# Mutating a nanobody against the universal stress protein UspA

The starting design was a 114-residue nanobody (VHH) that had no well-defined position on its target, the putative universal stress protein UspA from *Nonlabens ulvanivorans*. All structures and outcomes here come from structure prediction rather than experiment, and real binding may differ.

Target sequence, possibly one domain of the protein: MKKILLPTDFSKASINAMEYAVQLFKNEKCTFYVLNTYEPVALYTSTTYGNDPGLDLEIGELFKKKSKEQVQKVIDEVSSKYEDEHHHYKVISTFNMLSIEVNQLVKDYNIELIIMGDKWSYWS

Starting nanobody: QVQLQESGGGLVQAGGSLRLSCAASGSISDDAITGWYRQAPGKQREFVAISSEDYINYAGSVKGRFTISRDNAKNTVYLQMNSLEPEDTAVYYCNVQDLKYEYWGQGTQVTVSA

Here is the predicted structure of the unmutated complex.
Amino acid sequence: MKKILLPTDFSKASINAMEYAVQLFKNEKCTFYVLNTYEPVALYTSTTYGNDPGLDLEIGELFKKKSKEQVQKVIDEVSSKYEDEHHHYKVISTFNMLSIEVNQLVKDYNIELIIMGDKWSYWS
Amino acid sequence: QVQLQESGGGLVQAGGSLRLSCAASGSISDDAITGWYRQAPGKQREFVAISSEDYINYAGSVKGRFTISRDNAKNTVYLQMNSLEPEDTAVYYCNVQDLKYEYWGQGTQVTVSA
């Protein structure tokens, strides 16, 4: 079972990278960990912690829900186009910097390969 | 890439109303998280209102008086402010968030006189 990390910012480049990875591992037992990291500035700069501490939690849940839904949408599109019974997908949506999260996931899940389209648009 | 421009601020007497507009220079997704924040002199910026497709919330101090809304055809976010109080005096900022990207407007001054 190969464990492949696929970071995405939902750009065409990141989706193309995911499609490339899925085709590269055709007929191989793989778990694709599809990762979206988000950093909503409003949660860092909010002054509501002392006045309405539940609001920052609600905003965090809104972003987590949005991230999970968008990742699942991309998985559904890619997996329906490139059906493979050997492939499994895991959604990872987290409030973190990408580099920090990648390092944690590689260690925690024993990730074997990271496939990114970030050199073209993901980081810019 | 997307620029936000607020308008509709100004001077108003207590008890009055204003409607703020925030026009976006480009397309904003229907499920984007939109919001209004404000900053009074010498204070930190504070939350006023937030909206997404299935969720709306307000700061306790403005609940029942302010209404956030959105016109997707015009790429415009609104804040209707009723029963204004001197404590509402601030620069009001529009905010639009997608998962990786966040946009802020330049702000519009709202001044409420006693």
């Amino acid at each position: 079972m190969k464990k492949i990390l696929l970071p995405t910012d939902f750009s065409k480049a990141s989706i193309n990278a995911m499609e490339y990875a899925v085709q590269l591992f055709k007929n191989e037992k793989c778990t694709f960990y599809v990762l979206n990291t988000y950093e909503p500035v409003a949660l860092y700069t909010s002054t509501t912690y002392g006045n309405d501490p539940g609001l920052d939690l609600e905003i965090g849940e809104l972003f987590k829900k949005k991230s999970k839904e968008q990742v699942q949408k991309v998985i559904d599109e890619v997996s329906s186009k490139y059906e493979d019974e050997h492939h499994h997908y895991k959604v990872i949506s987290t409030f973190n910097m990408l580099s920090i999260e990648v390092n944690q996931l590689v260690k925690d899940y024993n990730i074997e390969l990271i496939i990114m389209g970030d050199k073209w648009s993901y980081w810019s | 890439q997307v620029q936000l421009q607020e308008s509709g601020g100004g001077l108003v007497q207590a008890g009055g109303s204003l409607r703020l507009s925030c026009a976006a220079s480009g397309s904003i997704s229907d499920d984007a998280i939109t919001g209004w924040y404000r900053q009074a002199p010498g204070k930190q910026r504070e939350f006023v209102a937030i909206s997404s497709e299935d969720y709306i919330n307000y700061a306790g101090s403005v609940k029942g008086r302010f209404t956030i809304s959105r016109d997707n055809a015009k790429n415009t976010v609104y804040l209707q402010m009723n029963s204004l109080e001197p404590e509402d005096t601030a620069v009001y900022y529009c905010n639009v968030q997608d998962l990786k990207y966040e946009y802020w407007g330049q702000g519009t001054q709202v001044t409420v006189s006693a």

Residues are numbered sequentially along each chain, not by an antibody scheme. Each round mutated the running best, initially the starting design, and was compared with it.

## Round 1: Ser52→Asp

Ser52→Asp, in the binder's CDR2, was predicted to impair binding. It put a negative charge in place of a small hydroxyl group, but neither version could be placed reliably on the target, so no contact explained the loss.

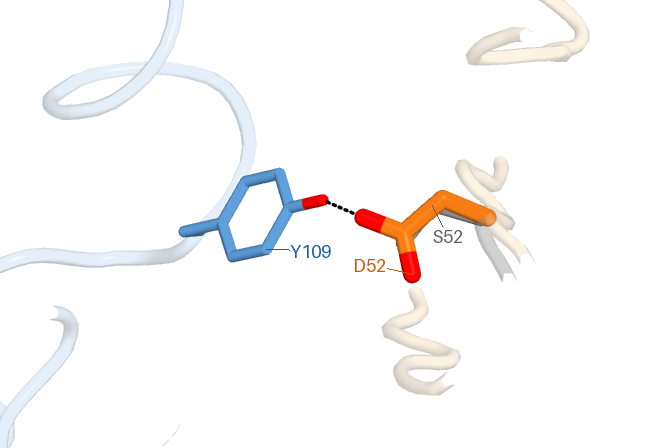
Ser52→Asp with target Tyr109, the old binder laid onto the new pose; in the close-ups the old side chain is gray, the new one orange and target residues blue. Here and below, any dashes link polar atoms that lie close in one sampled model; a bond that most other predictions lack is treated as absent in the text.

## Round 2: Ser29→Gln

Predicted affinity was essentially unchanged by Ser29→Gln in CDR1. The longer polar side chain left the nanobody's placement uncertain, and the starting design remained the running best.

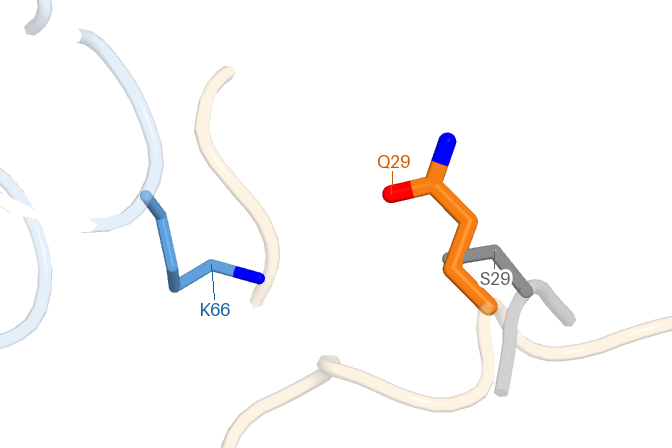
Ser29→Gln, shown with target Lys66.

## Round 3: Ile33→Trp

Ile33→Trp, also in CDR1, made a poorer predicted binder. A large indole replaced a compact branched side chain, and the complex stayed too ill-defined to show why that hurt.

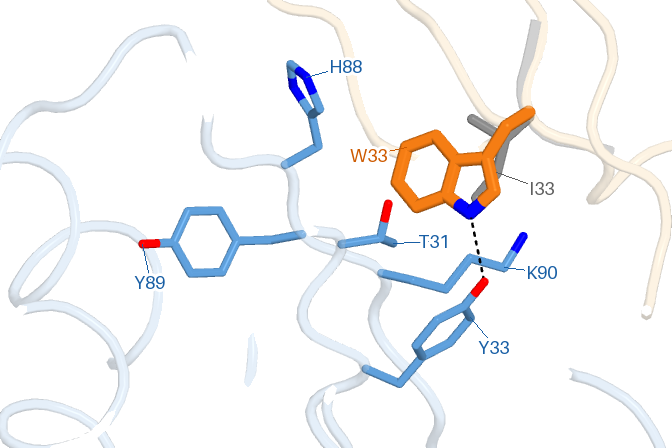
Ile33→Trp with target Tyr33, His88 and Tyr89, the old binder laid onto the new pose.

## Round 4: Gln97→Arg/Leu99→Gly

With Gln97→Arg/Leu99→Gly, predicted binding was weaker. CDR3 gained a positive charge, lost a hydrophobic side chain and probably became more flexible. No dependable interface appeared, and the two effects could not be separated.

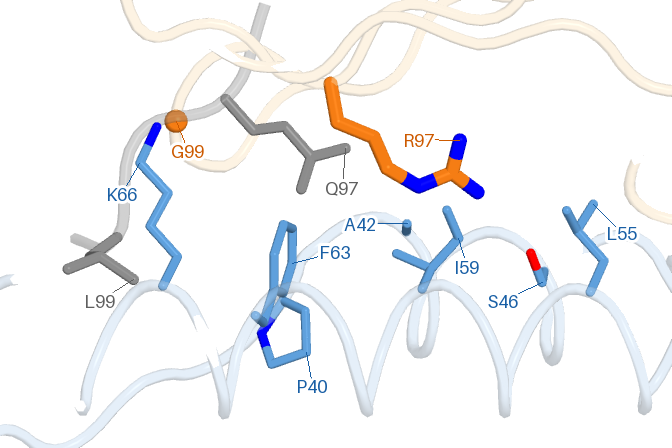
Gln97→Arg/Leu99→Gly, shown with target Pro40, Phe63 and Lys66.

## Round 5: Ile33→Gln

Ile33→Gln lowered predicted affinity. A polar amide, like the bulky ring before it, was a poorer choice than isoleucine at this CDR1 position, though there were still no trustworthy contacts to interpret.

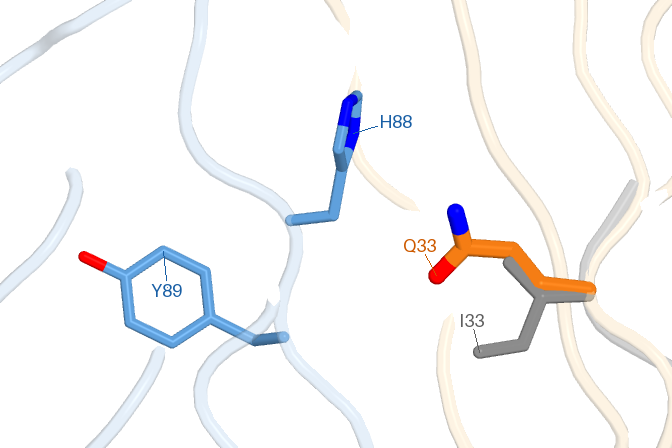
Ile33→Gln with target His88 and Tyr89, the old binder laid onto the new pose.

## Round 6: Glu102→Trp

Glu102→Trp was predicted to impair binding. Trading this CDR3 carboxylate for an aromatic ring left the docking unresolved and the cause unclear. The starting design was kept.

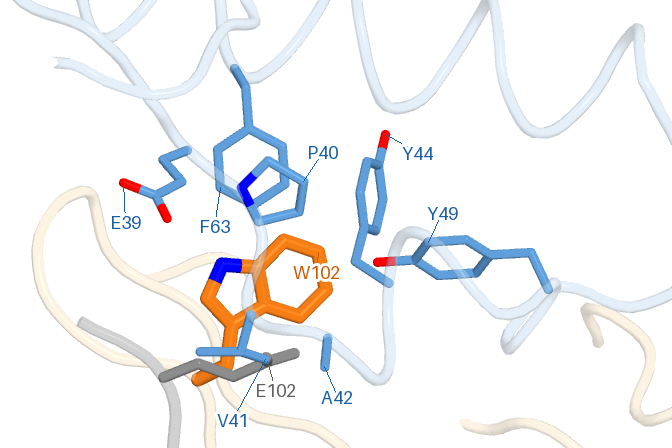
Glu102→Trp, shown with target Pro40, Val41 and Ala42.

## Round 7: Lys100→Pro

Lys100→Pro produced a far better predicted binder, which became the running best. The nanobody now took up a defined position, against a largely helical surface of the target.

The proline itself, in CDR3, only grazed target Asp9 and Phe10, which seemed too little to account for the gain. Proline restricts the backbone, so it may have held the loop in a shape that let its neighbors engage. Removing the lysine's charge and length could also have helped.

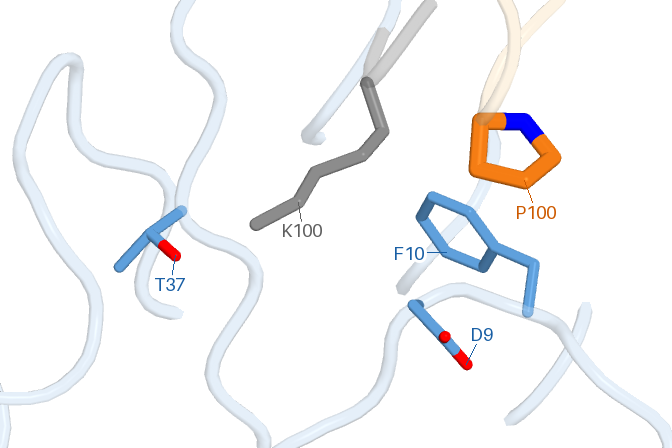
Lys100→Pro, shown with target Asp9, Phe10 and Thr37.

## Round 8: Glu102→Asp

Predicted binding was much weaker after Glu102→Asp. The glutamate had lain against target Pro40 and Val41 and hydrogen-bonded to the backbone of Val41 and Ala42, whereas aspartate made no lasting contact. Binder Gln44 and Arg45 also lost their interactions with target Tyr49, and binder Leu99 its packing against target Ser67.

The charge was the same, so reach was the likely issue. One methylene shorter, the carboxylate apparently could not meet the target backbone.

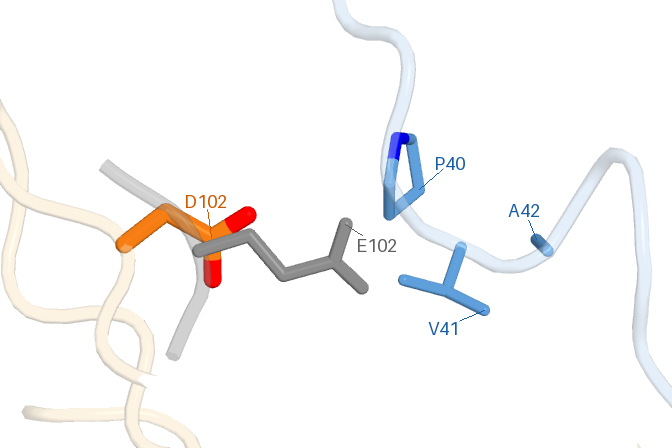
Glu102→Asp, shown with target Pro40, Val41 and Ala42.

## Round 9: Asp31→Leu

Asp31→Leu, in CDR1, gave a poorer predicted binder. The aspartate had rested against target Lys66, forming a salt bridge and a backbone hydrogen bond with it. Leucine merely brushed Lys66 and Gln70, and the backbone hydrogen bond from binder Arg45 to target Tyr49 disappeared too. A similarly sized side chain without the charge seemed a poor partner for the lysine.

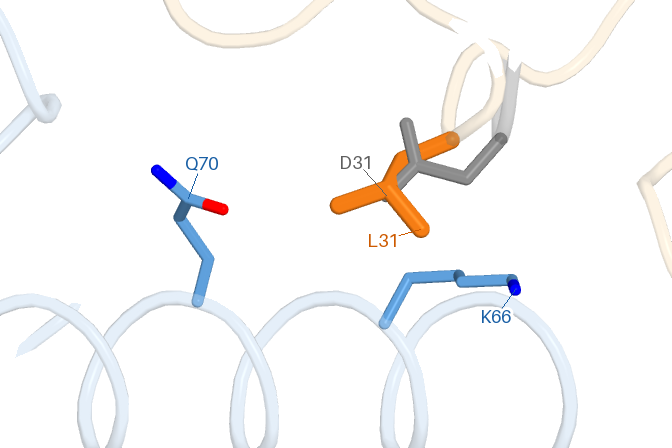
Asp31→Leu, shown with target Lys66 and Gln70.

## Round 10: Ile33→Leu

Ile33→Leu sharply lowered predicted affinity. In the running best, the isoleucine nestled against Leu62, Phe63 and Lys66 on a target helix; with leucine, the complex was no longer well defined. The two isomers are about equally hydrophobic, which suggested that the β-branched shape mattered, either for fitting the helix or for supporting CDR1.

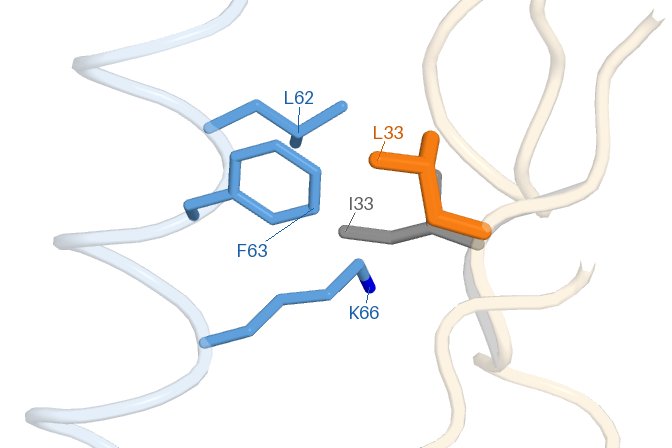
Ile33→Leu, shown with target Leu62, Phe63 and Lys66.

## Round 11: Asp54→Trp

Asp54→Trp was predicted to impair binding severely. This CDR2 aspartate had formed a salt bridge with target Lys65, and the mutant had no reliable placement. Losing the charge pair and adding bulk were both plausible causes.

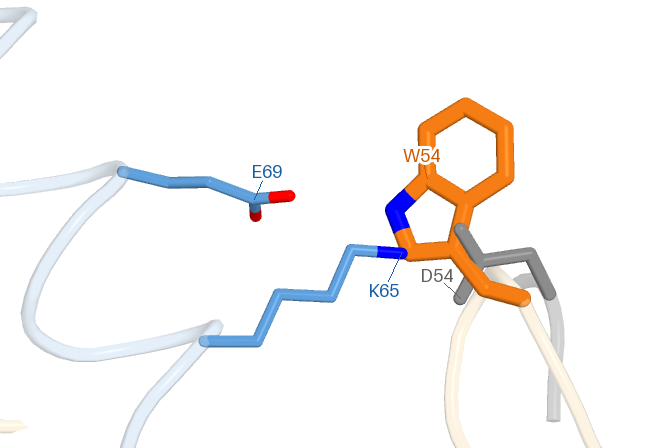
Asp54→Trp with target Lys65 and Glu69, the variant laid onto the earlier design's pose.

## Round 12: Asp31→Trp/Tyr55→Phe

The double mutant Asp31→Trp/Tyr55→Phe was a far poorer predicted binder. Binder Asp31 had paired with target Lys66, while binder Tyr55, in CDR2, had lain along target Glu58 and Leu62 and hydrogen-bonded to Glu58. The mutations removed a carboxylate and a hydroxyl together, and the docking became uncertain. Either could have been responsible.

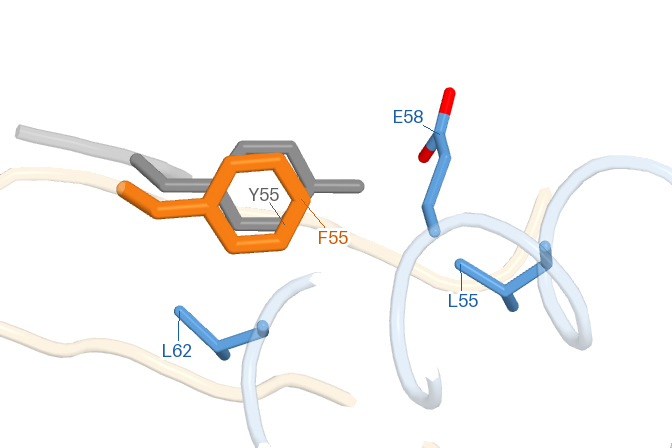
Tyr55→Phe, shown with target Leu55, Glu58 and Leu62.

## Round 13: Ile50→Phe/Ser52→Val

Predicted affinity fell steeply with Ile50→Phe/Ser52→Val. In CDR2, Ile50 had sat against target Ile59 and Leu62, and Ser52 had lightly touched Leu62. The mutant lost its defined position. Both replacements were larger and may have crowded the helix despite its hydrophobic character, but neither was tested alone.

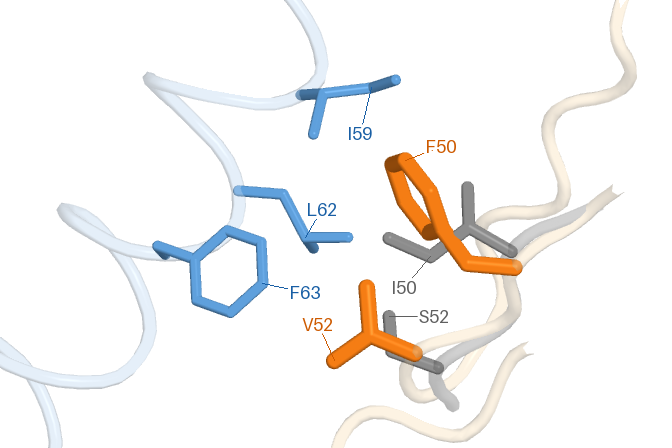
Ile50→Phe/Ser52→Val with target Ile59, Leu62 and Phe63, the variant laid onto the earlier design's pose.

## Round 14: Tyr55→Gly

Tyr55→Gly made predicted binding much weaker. Glycine could supply neither the ring that had covered target Glu58 and Leu62 nor the hydrogen bond to Glu58, and the nanobody no longer settled convincingly. This single mutation showed that the tyrosine mattered to the prediction, without separating ring from hydroxyl. The Lys100→Pro design remained the running best.

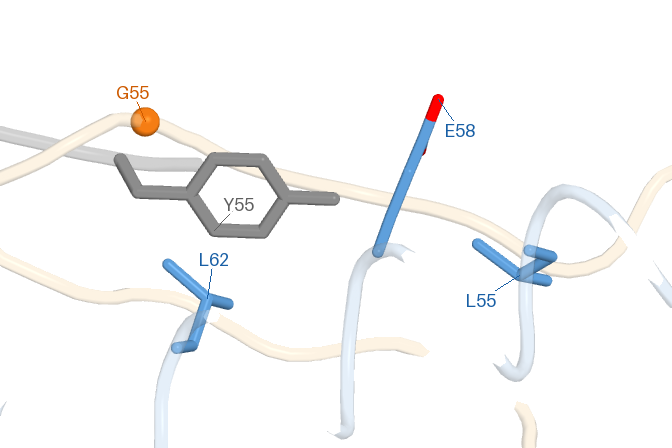
Tyr55→Gly, shown with target Leu55, Glu58 and Leu62.

## Round 15: Ala59→Phe/Gln97→Met

Ala59→Phe/Gln97→Met was predicted to improve binding, and both mutations were carried forward. In the binder's CDR2, Ala59 had made no consistent contact, whereas phenylalanine reached Thr48 in a target loop. In CDR3, Gln97 had leaned on target Phe63; methionine kept that contact and added target Pro40.

A flexible nonpolar side chain plausibly suited those two rings better than an amide did. Both mutations added packing, however, so neither could be credited alone.

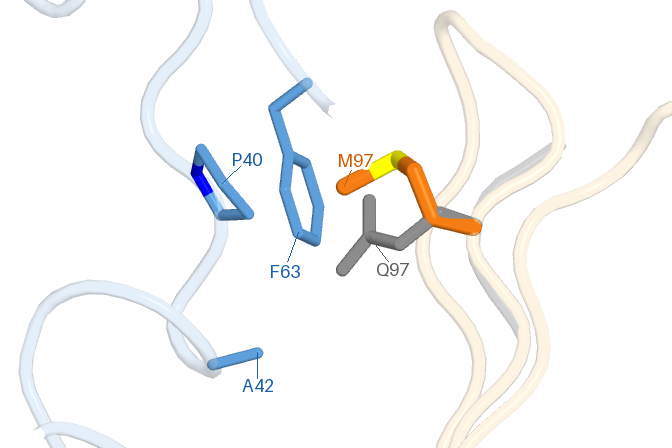
Gln97→Met, shown with target Pro40, Ala42 and Phe63.

## Round 16: Leu99→Phe

Predicted affinity was higher with Leu99→Phe, which joined the running best. The CDR3 leucine had contacted target Lys66 and Ser67. Phenylalanine retained these and extended to target Phe10, Tyr38 and Gln70, spanning a loop, a strand and a helix.

The larger ring probably filled this partly aromatic site more completely. That apparently outweighed the loss of a hydrogen bond between binder Asn57 and target Glu58.

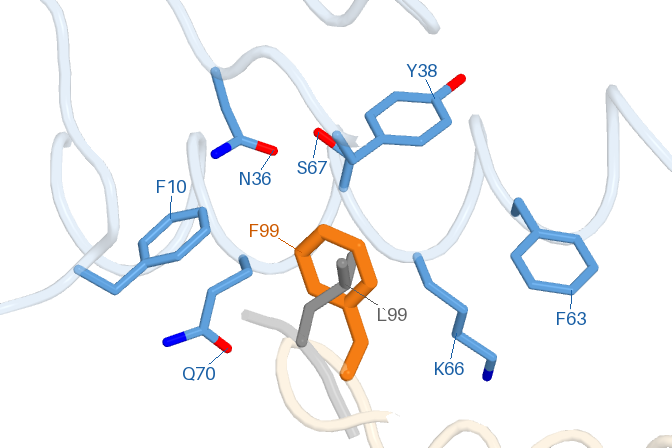
Leu99→Phe, shown with target Phe10, Tyr38, Lys66, Ser67 and Gln70.

## Round 17: Ile33→Trp/Phe99→Ser

Ile33→Trp/Phe99→Ser resulted in much weaker predicted binding, and the nanobody docked differently. Tryptophan kept the isoleucine's contact with target Lys66 and hydrogen-bonded to target Glu69, but lost Leu62 and Phe63. Serine left the site that phenylalanine had filled, instead touching target Lys73 and hydrogen-bonding to Glu77.

The new polar contacts seemed a poor exchange for the hydrophobic packing, although the loss could not be assigned to either mutation.

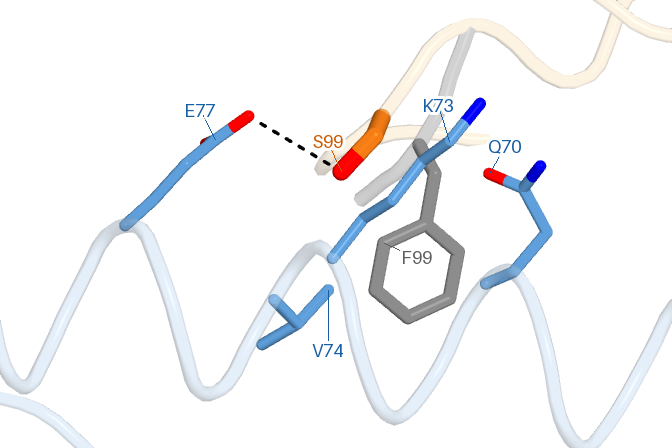
Phe99→Ser with target Gln70, Lys73, Val74 and Glu77, the old binder laid onto the new pose.

## Round 18: Tyr58→Met/Asn95→Arg

A far poorer predicted binder came from Tyr58→Met/Asn95→Arg, and its placement was unreliable. Binder Tyr58, in CDR2, had only skimmed target Leu55, and binder Asn95, at the base of CDR3, had only skimmed target Ala42. Such light contacts did not explain the drop. A long, charged arginine may have been hard to accommodate, or either original residue may have supported the nanobody's own structure.

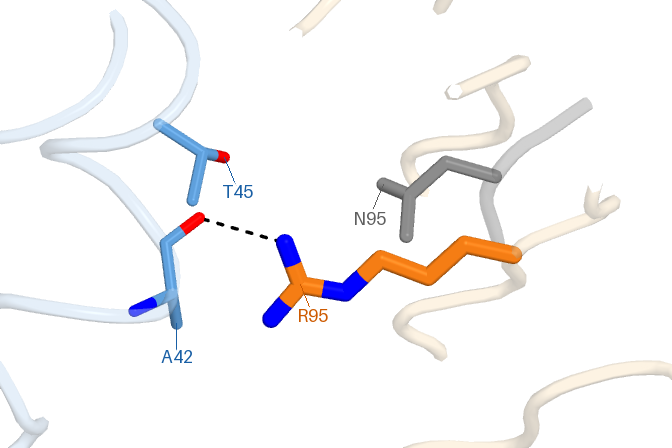
Asn95→Arg, shown with target Ala42 and Thr45.

## Round 19: Asn57→Tyr/Phe99→Gln

Asn57→Tyr/Phe99→Gln was predicted to impair binding greatly. In CDR2, tyrosine extended the asparagine's contact with target Leu55 to Glu58 and Ile59. Glutamine still touched target Phe10 and hydrogen-bonded to Asn36 and the Ser67 backbone, but gave up the ring's packing against Tyr38, Lys66, Ser67 and Gln70.

Elsewhere, binder Tyr37 and Phe47 gained interactions around target Thr45 and Ser46, while binder Ile50 lost target Leu62 and binder Tyr55 lost target Glu58. The added contacts apparently did not make up for those lost, and the share of each mutation remained unknown.

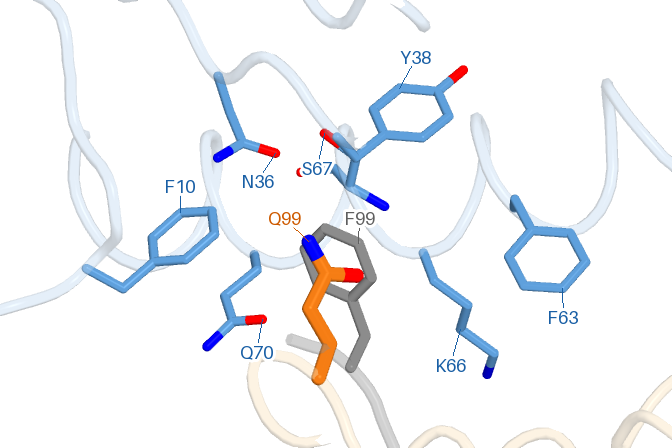
Phe99→Gln, shown with target Phe10, Asn36, Tyr38 and Ser67.

## The final design

The best design overall was that of round 16, carrying Ala59→Phe/Gln97→Met/Leu99→Phe/Lys100→Pro. It was a far better predicted binder than the start, and its interface was modelled with confidence.

Final nanobody: QVQLQESGGGLVQAGGSLRLSCAASGSISDDAITGWYRQAPGKQREFVAISSEDYINYFGSVKGRFTISRDNAKNTVYLQMNSLEPEDTAVYYCNVMDFPYEYWGQGTQVTVSA

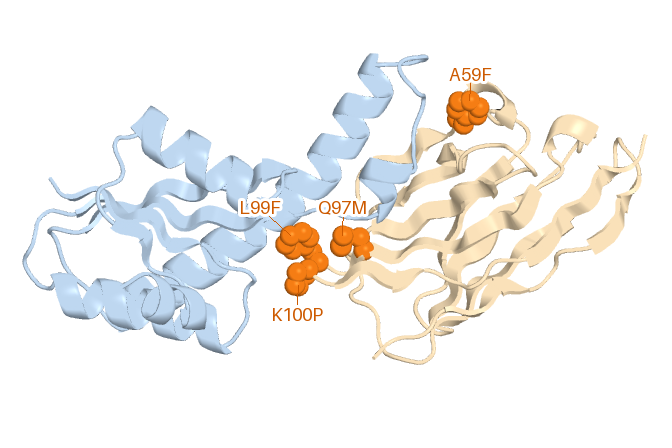
The whole final complex, with the target pale blue, the binder pale orange and the side chains that differ from the start as orange spheres.

## What this target wants from a binder

The predictions favored close nonpolar packing along the target's helical surface. Binder Ile33 and Ile50 covered target Ile59, Leu62 and Phe63 between them, and an aromatic ring at binder position 99 filled the site beside target Phe10 and Tyr38. Proline at binder position 100 brought the one large gain, probably by shaping CDR3. Binder Met97 and Phe59, favored as a pair, added packing against target Pro40 and Thr48.

Around this core, the predictions favored well-matched polar groups: binder Asp31 and Asp54 for target Lys66 and Lys65, binder Tyr55 for target Glu58, and the full length of binder Glu102 for the backbone of target Val41 and Ala42. Asp31 was preferred to leucine despite lying near the like-charged target Glu69 in the final model. Binder framework residues Tyr37, Gln44, Arg45, Phe47 and Trp104 also contacted the target, mainly from Val41 to Tyr49, but were never varied.

The changes to avoid, as predicted, were replacing Ile33 even with leucine, shortening Glu102, stripping Tyr55 of its side chain and swapping the salt-bridging aspartates for hydrophobic residues. Enlarging positions 50 and 52 together, combining Met58 with Arg95, and making position 99 small or polar were also disfavored, though only in double mutants.